Sequence changes in a minibinder against a ferredoxin domain

A lysine on one of the target's helices stood out at this site, offering both a charged tip for salt bridges and a long hydrocarbon stem to lie against. The target was a (2Fe-2S) ferredoxin domain-containing protein from Sphingomonadaceae, and the binder had 89 residues. All structures and outcomes were computed, with each change judged from a predicted interface and nothing measured.

Target sequence: MAPQLKRVPSAWTGAVLVCGKCSKKLDGGFGKKGRAPLARMLRKIMGLKKGRKATLGVVETRCLGLCPRDAVAMIDGRAPGTWLVVPRGADVVELAARLEQERSGGAGPVDAS

Starting binder: SEEEDDDDDDGGDLANPDDLNEAIDAIAKRIRRIAKQIDPELIKDPKKFTAYVTKKFKKNGYPAFARNARKVAKKNPGRFIKRMAKVLQ

Predicted structure:
């Protein structure tokens, strides 16, 4: 009989994967002063806790195999077939808003500005 | 302790004044897009203003922005109100 897997609950409703190599090459690239890494900005804007208590997991990964110039590769785990390329200085508030709208099950406005 | 359910999370280094300001600015930027006019008297009451902002975010499908607005307002209500009023002018 195979051993049972221990289950550990989390509040994650999804996972967002941010390329750590891209982030390191940019050495920040986001925020008012251009010094914040993308993952840090996302967590700040969306008020995400550390670890399992966050409502969304934002994880920096090893190289994803896509090496965009002056940008960060990112994957929304709910739609992993289409990756995102987030250029240096992009509006992370709008990115967070888009991620949140898509996570809300599409009941809210699409393309509302 | 069985489960860590403490509301004392760092929310992305909000102890740093620059990070706190940047979080407030993000909240202001988003609320400005979904609330065209905000009663100036509302901004004078941190609890009422925070409740308004939170409800507006939830109604418009921004639950994480709503949660973050409450977190930031609880952490430093004076700075939250002062900065929000400045940005929303």
């Amino acid at each position: 009989m195979a051993p049972q897997l221990k289950r550990v609950p989390s509040a994650w409703t999804g996972a967002v994967l941010v390329c750590g190599k891209c982030s390191k090459k940019l050495d920040g690239g986001f925020g008012k002063k251009g010094r914040a890494p993308l993952a840090r900005m996302l967590r700040k804007i969306m008020g995400l806790k550390k670890g399992r208590k966050a409502t969304l997991g934002v994880v920096e990964t090893r190289c994803l195999g896509l090496c965009p110039r002056d940008a960060v590769a990112m994957i929304d785990g709910r739609a992993p077939g289409t990756w995102l390329v987030v250029p240096r200085g992009a509006d992370v508030v709008e990115l967070a808003a888009r991620l949140e709208q898509e996570r809300s099950g599409g009941a809210g406005p699409v393309d509302a500005s | 302790s069985e489960e860590e359910d403490d509301d004392d999370d760092d929310g992305g280094d909000l102890a740093n004044p620059d990070d706190l300001n940047e979080a407030i600015d993000a909240i202001a930027k988003r609320i400005r897009r979904i609330a065209k006019q905000i009663d100036p008297e509302l901004i004078k009451d941190p609890k009422k203003f925070t409740a308004y902002v939170t409800k507006k975010f939830k109604k418009n499908g921004y639950p994480a922005f709503a949660r973050n607005a409450r977190k930031v307002a609880k952490k430093n209500p004076g700075r939250f109100i002062k900065r929000m009023a400045k940005v929303l002018q």

That lysine was Lys44. The binder's first helix lay across it and the target's Met41, Ile45, Val93 and Ala97, while its fourth helix reached the target's Met46 and Glu100. Each mutant was built on and compared with the reference, meaning the best design up to then.

1. The first mutant changed aspartate 13 to leucine, at a loop position with no stable hold on the target. The predicted interaction gained strength over the starting design, and this became the reference. Leu13 lay against the target's Arg40, Arg43 and Lys44, probably using their hydrocarbon stems as a greasy surface. The binder's Leu14 also settled on Lys44, and its Asp9 formed a backbone hydrogen bond with the target's Lys50.

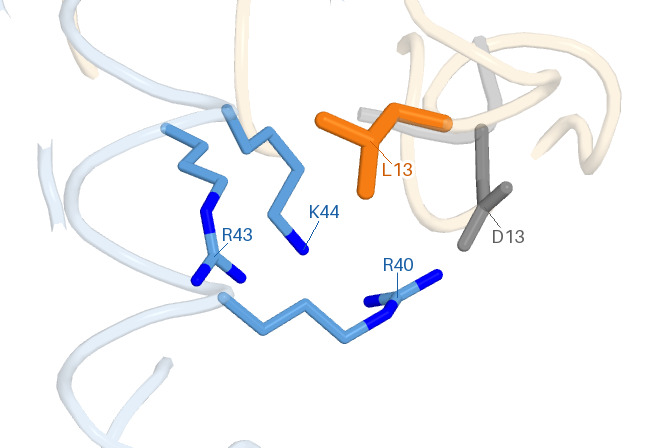
Aspartate 13 to leucine beside the target's Arg40, Arg43 and Lys44, with the old side chain gray, the new one orange and target residues blue. The close-ups each come from a single predicted structure, whose polar contacts are dashed; the discussion ignores those that don't recur across predictions.

2. Next came aspartate 7 to glutamate, in the acidic N-terminal loop, where Asp7 had no lasting contact. With this introduced, predicted affinity held about steady, and the reference stayed. Glu7 only brushed the target's Lys49, so the extra reach apparently bought little.

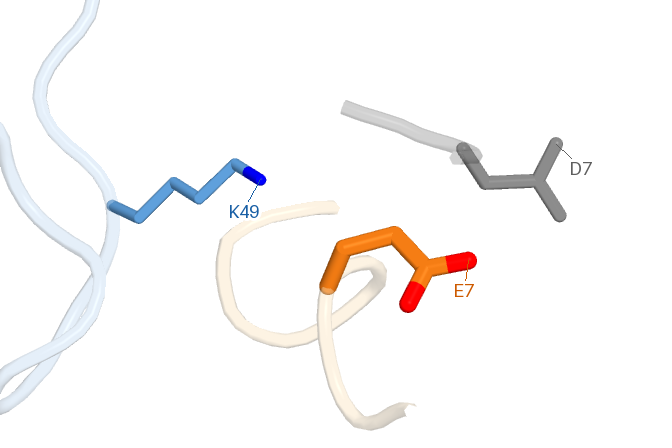
Aspartate 7 to glutamate near the target's Lys49, with the old binder laid onto the new pose.

3. This mutant combined aspartate 10 to glycine, arginine 30 to methionine and isoleucine 43 to leucine. Asp10 had grazed the target's Leu48 and Lys50, Arg30 in helix 1 had paired with Glu94 and rested on Ala97, and Ile43 was off the interface. Modelled binding went up, and all three changes were carried forward. Met30 gave up the salt bridge but covered the target's Val93 as well as Ala97. Gly10 and Leu43 made no stable contacts, and the binder's Asp9 lost its backbone bond. Better nonpolar coverage was the likeliest explanation, though Met30 was never tested alone.

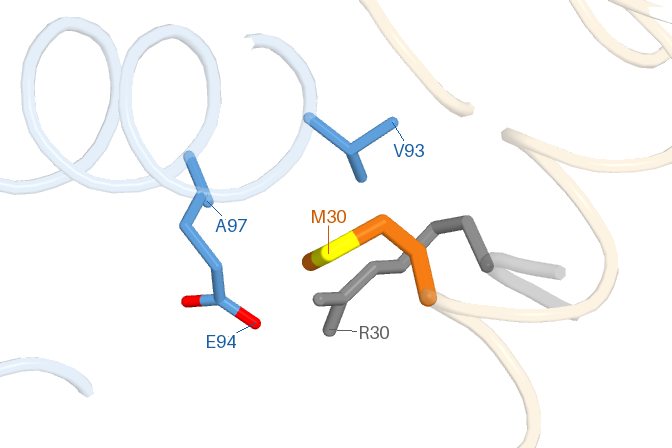
Arginine 30 to methionine with the target's Val93, Glu94 and Ala97.

4. Glutamate 4 to aspartate came with leucine 13 to aspartate and alanine 64 to leucine. Glu4 had been free, Leu13 had lain on the target's basic stems, and Ala64 in helix 4 had touched Met46 and bonded through its backbone to Glu100. Under these changes, predicted affinity went down. Neither aspartate engaged the target. Leu64 kept the backbone bond and packed on the target's Thr55, Leu56 and Glu100, while the binder's Phe65 and Arg67 lost packing on Val93 and Thr55 respectively. Undoing the first gain probably hurt, leaving the effect of Leu64 unclear.

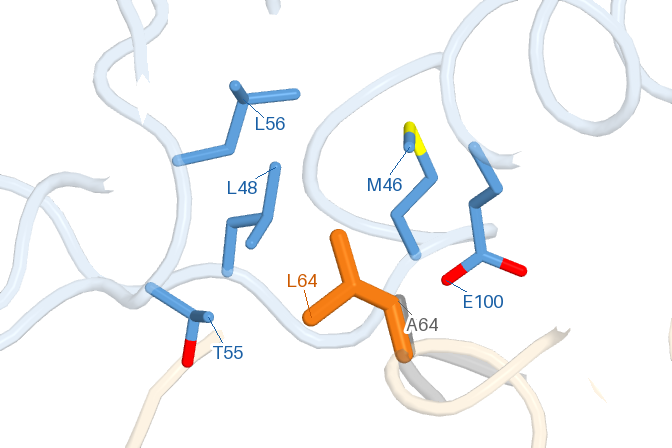
Alanine 64 to leucine among the target's Met46, Thr55, Leu56 and Glu100.

5. The changes here were glycine 10 to glutamine, glutamate 22 to threonine and lysine 56 to arginine. Only Glu22, in helix 1, had held the target, packing on Gly31 and Met41, bonding to the Lys32 backbone and pairing with Lys44. Next to the reference, this mutant was predicted to bind worse. The pose shifted, Thr22 retained only Met41, and the other new residues stayed clear. Threonine may have been too short to span Met41 and Lys44.

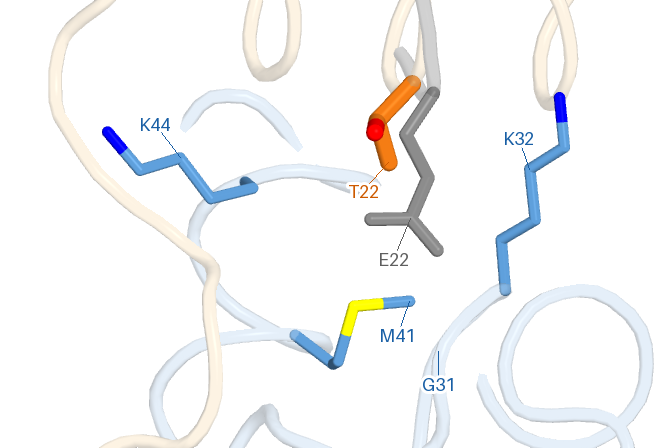
Glutamate 22 to threonine with the target's Gly31, Lys32, Met41 and Lys44.

6. Aspartate 6 to glutamate altered a loop residue that had skimmed the target's Lys53. The change left computed binding essentially as it was and was not kept. Glu6 found no regular partner, suggesting that the original contact mattered little.

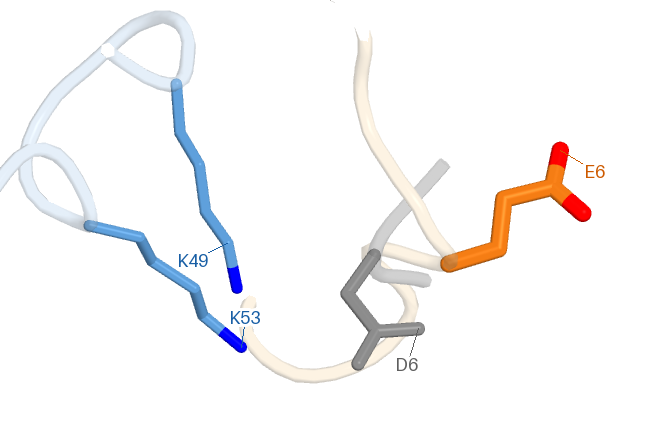
Aspartate 6 to glutamate near the target's Lys49 and Lys53.

7. Alanine 35 to threonine fell in the loop after helix 1, where Ala35 was not engaging the target. The predicted interaction kept roughly the strength of the reference, which remained in place. Thr35 likewise had no consistent contact, so its hydroxyl presumably added nothing to the interface.

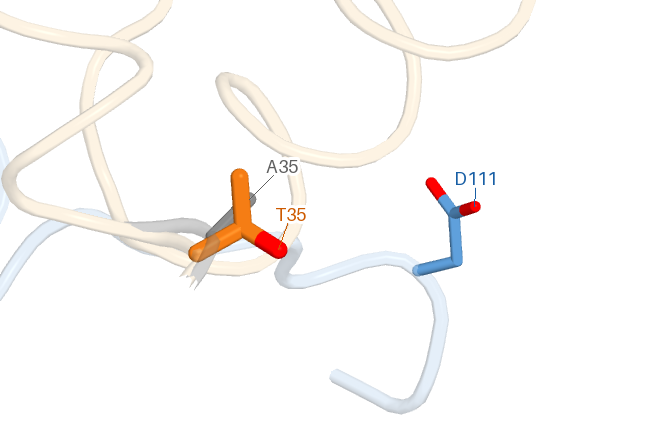
Alanine 35 to threonine, shown with the target's Asp111.

8. This mutant carried lysine 29 to threonine, tyrosine 62 to glutamate and proline 63 to methionine. Lys29 in helix 1 had paired with the target's Asp91 and lain on Val93. Tyr62, in a loop, had covered Ala97, Glu100 and Gln101, and Pro63 had sat on Glu100 at the start of helix 4. With these introduced, predicted affinity fell sharply. Thr29 kept only Val93, Glu62 touched Ala97 and hydrogen-bonded to Gln101, and Met63 hardly reached Glu100. The lost salt bridge, the missing ring and a new negative charge near the target's Glu100 could all have contributed.

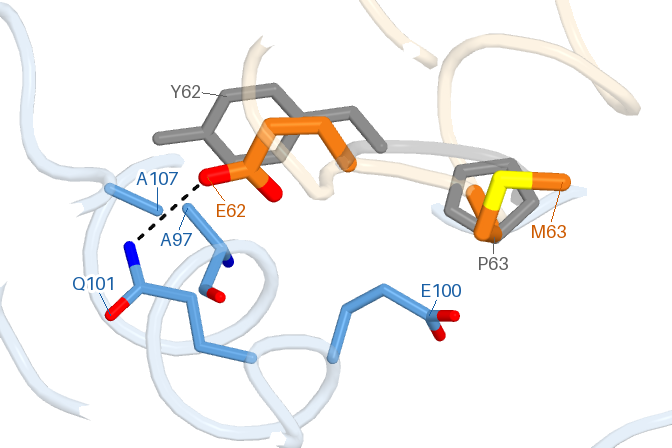
Tyrosine 62 to glutamate and proline 63 to methionine by the target's Ala97, Glu100 and Gln101.

9. Leucine 13 to isoleucine was joined by arginine 33 to leucine and isoleucine 34 to glutamine, both in helix 1. Leu13 had spanned the target's Arg40, Arg43 and Lys44, Arg33 had formed a salt bridge with Glu94, and Ile34 had no target partner. Modelled binding went down. Ile13 reached only Lys44, Leu33 merely leaned on Glu94, and Gln34 remained out of contact. Both the different branching at position 13 and the lost charge pair were plausible causes.

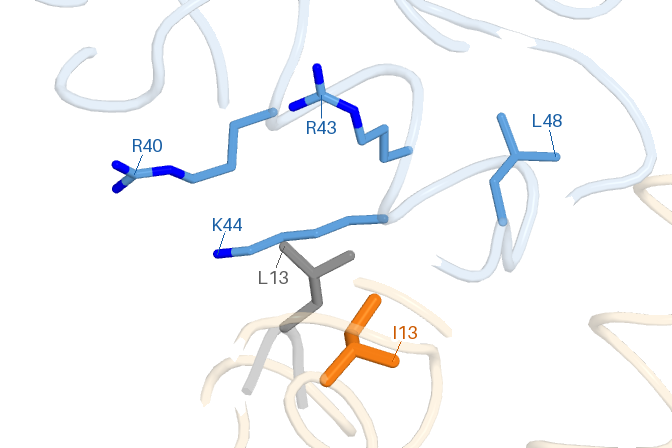
Leucine 13 to isoleucine near the target's Arg40, Arg43 and Lys44.

10. Aspartate 8 to tryptophan, alanine 26 to leucine and arginine 33 to methionine were made together. Asp8 had brushed the target's Lys49, Ala26 in helix 1 had sat on Ile45, and Arg33 had paired with Glu94. Under these changes, computed affinity dropped a long way. Trp8 lay on the target's Lys50, Leu26 met Met41, Lys44 and Ile45, and Met33 only grazed Val93 and Glu94. The binder's Leu13 came off Arg40 and Arg43, and its Glu22 off Gly31. Leu26 may have crowded a close-fitting spot, although the lost salt bridge offered another explanation.

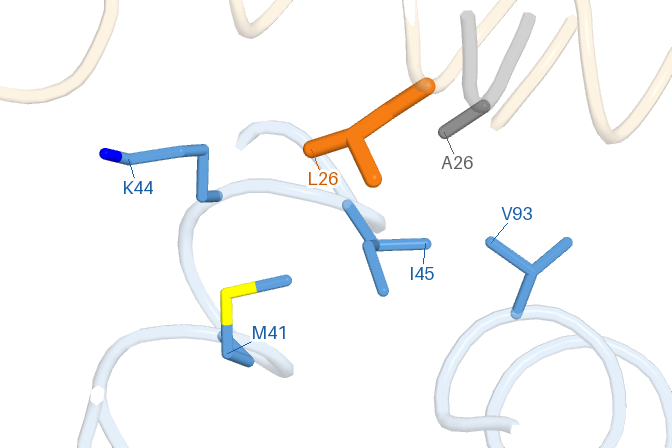
Alanine 26 to leucine against the target's Met41, Lys44, Ile45 and Val93.

11. Here the changes were glutamate 4 to phenylalanine, leucine 14 to glutamine and arginine 67 to methionine. Glu4 had been free, Leu14 had lightly touched the target's Lys44, and Arg67 in helix 4 had packed on and hydrogen-bonded to Thr55. Next to the reference, the mutant was expected to bind worse. Phe4 found the target's Val8, and the binder's Asp6 paired with Arg52 and Lys53. However, Gln14 made no contact, Met67 scarcely met Thr55, and Leu13 lost its packing. New contacts along the tail apparently could not repay losses nearer the center.

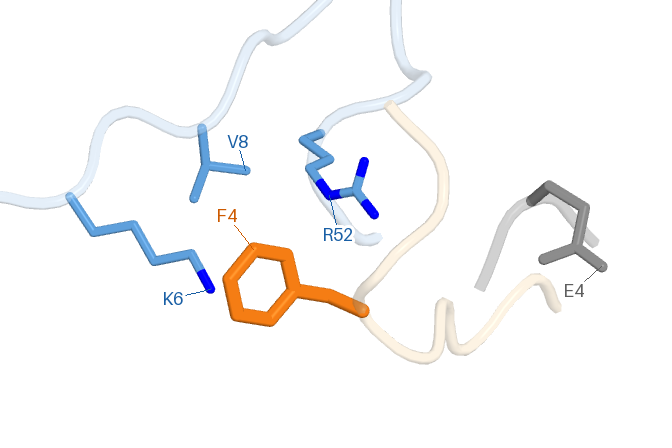
Glutamate 4 to phenylalanine near the target's Lys6, Val8 and Arg52, with the old binder laid onto the new pose.

12. Glutamate 3 to aspartate and aspartate 6 to glutamate accompanied phenylalanine 65 to tryptophan. Glu3 had been unengaged and Asp6 had skimmed the target's Lys53, while Phe65 in helix 4 had nestled among Ile45, Val93, Ala96 and Ala97. These changes greatly weakened predicted binding. Asp3 stayed free, Glu6 brushed the target's Lys50, and Trp65 kept only Ile45. The binder's Pro63, Ala64 and Asn68 lost contacts with Glu100, Met46 and the Lys44 backbone respectively. Since Glu6 alone had been neutral, the likeliest cause was a ring too large for the hollow.

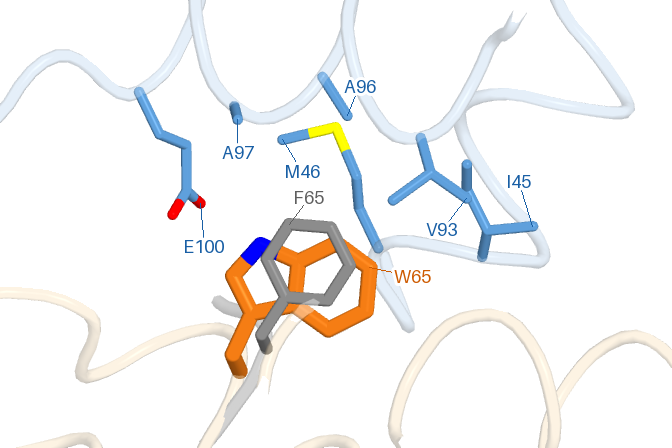
Phenylalanine 65 to tryptophan among the target's Ile45, Val93, Ala96 and Ala97.

13. This mutant had aspartate 8 to serine, glutamate 22 to aspartate and arginine 33 to lysine. Asp8 had grazed the target's Lys49, Glu22 had touched Gly31, Lys32, Met41 and Lys44, and Arg33 had paired with Glu94. The predicted interaction lost strength against the reference. Ser8 made no contact, while Asp22 and Lys33 both preserved their salt bridges. Asp22 no longer reached the target's Gly31, Lys32 or Met41, hinting that charge alone was not enough there.

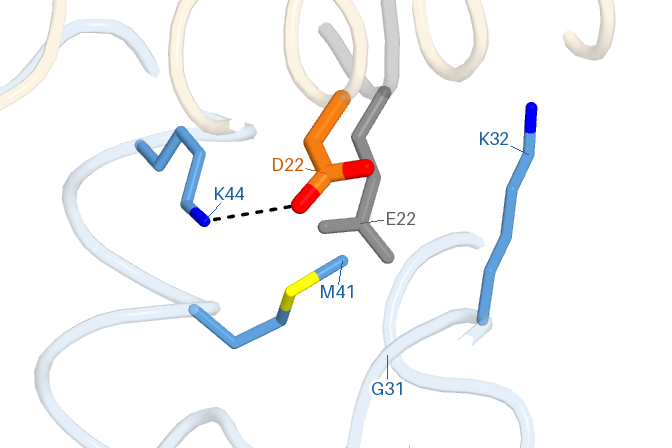
Glutamate 22 to aspartate with the target's Gly31, Lys32, Met41 and Lys44.

14. Aspartate 25 to asparagine was made alone, at a helix 1 position in marginal contact with the target's Lys32. With it introduced, modelled affinity fell steeply. Asn25 had no stable partner, and the binder's Leu13 and Glu22 slipped off the target's Arg40 and Gly31. Losing a negative charge near Lys32 may have mattered, but the contacts did not explain so large a drop.

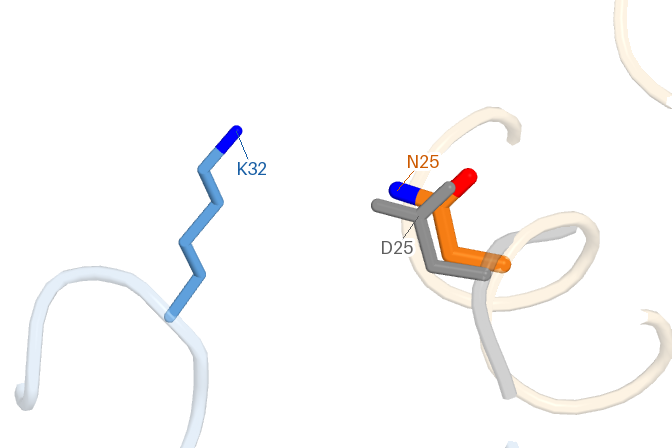
Aspartate 25 to asparagine beside the target's Lys32.

15. Aspartate 19 to glycine came with arginine 33 to isoleucine and arginine 67 to serine. Asp19 in helix 1 had formed salt bridges with the target's Arg40 and Lys44, Arg33 had paired with Glu94, and Arg67 had held Thr55. Computed binding went down heavily. The pose moved, Gly19 was left just brushing Lys44, and Ile33 and Ser67 lost touch with the target. Removing several polar anchors probably did the damage, and glycine may also have loosened the helix.

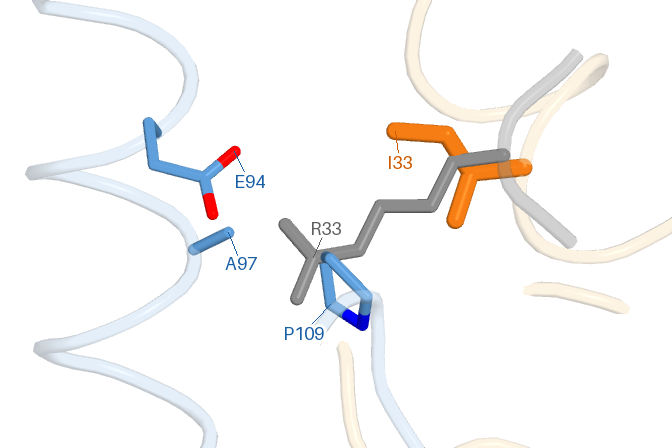
Arginine 33 to isoleucine near the target's Glu94 and Ala97.

16. This mutant combined leucine 14 to tyrosine, glutamate 22 to isoleucine and alanine 64 to leucine. Leu14 had grazed the target's Lys44, Glu22 had paired with it while touching Gly31, Lys32 and Met41, and Ala64 had met Met46 and Glu100. Under these changes, predicted affinity went up, making this the reference. Tyr14 packed on Lys44 and hydrogen-bonded to its backbone. Ile22 covered both Met41 and Lys44, which neither threonine nor aspartate had managed, and Leu64 packed on Thr55 and Glu100, keeping its backbone bond. The binder's Leu13 traded Arg40 and Arg43 for Gly47 and a backbone bond to Lys44, its Ala26 gained Val93, and its Asp18 lost a salt bridge to Lys33. Closer wrapping of Lys44 plausibly outweighed the lost charge pairs, but no change was isolated.

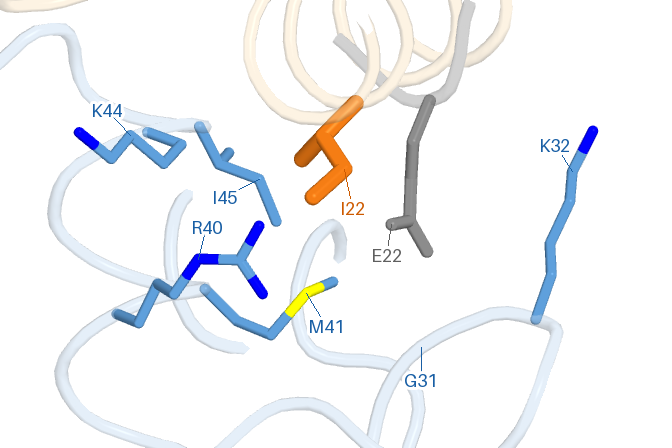
Glutamate 22 to isoleucine with the target's Lys32, Met41, Lys44 and Ile45.

17. Aspartate 7 to glutamate, lysine 48 to arginine and arginine 83 to lysine each preserved charge. Asp7 and Lys48 had been out of contact, and Arg83 in helix 5 had sat near the target's similarly charged Lys32. Next to the reference, the mutant was predicted to bind about equally well, and it was not kept. Glu7 and Arg48 stayed unengaged, and Lys83 presumably left the same repulsion in place.

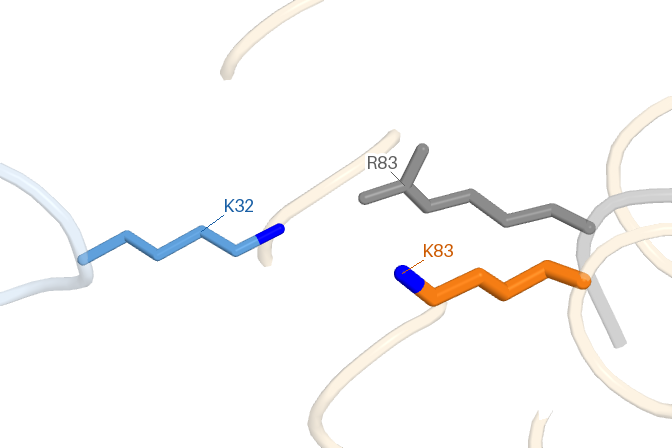
Arginine 83 to lysine near the target's Lys32.

The best design overall was mutant 16, which had a confidently modelled interface and was predicted to bind far better than the start. It carried Gly10, Leu13, Tyr14, Ile22, Met30, Leu43 and Leu64.

Final binder: SEEEDDDDDGGGLYANPDDLNIAIDAIAKMIRRIAKQIDPELLKDPKKFTAYVTKKFKKNGYPLFARNARKVAKKNPGRFIKRMAKVLQ

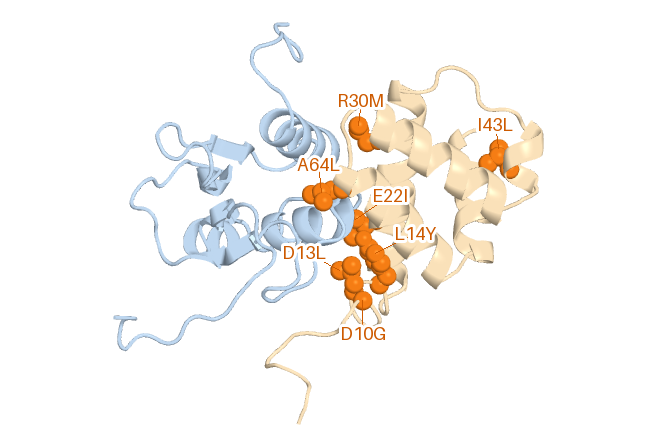
The final complex, with the target pale blue, the binder pale orange and side chains that differ from the start as orange spheres.

For this target, the predictions favored well-fitted nonpolar side chains bordered by charge pairs, although most changes were tested in groups. Around the target's Met41 and Lys44, that meant the binder's Leu13, Tyr14 and Ile22. Over the target's Ile45, Val93 and Ala97, it meant a small Ala26, a flexible Met30 and a ring the size of Phe65, with Tyr62 and Leu64 covering Glu100. The favored polar partners were Asp19 for the target's Arg40 and Lys44, Asp25 for Lys32 (a salt bridge in the final model), Lys29 for Asp91, Arg33 for Glu94 and Arg67 for Thr55.

The predictions argued against neutralizing Asp25, stripping those other polar partners, enlarging positions 26 or 65, or putting short polar residues at 13 or 22. Conservative swaps in the binder's acidic tail offered little.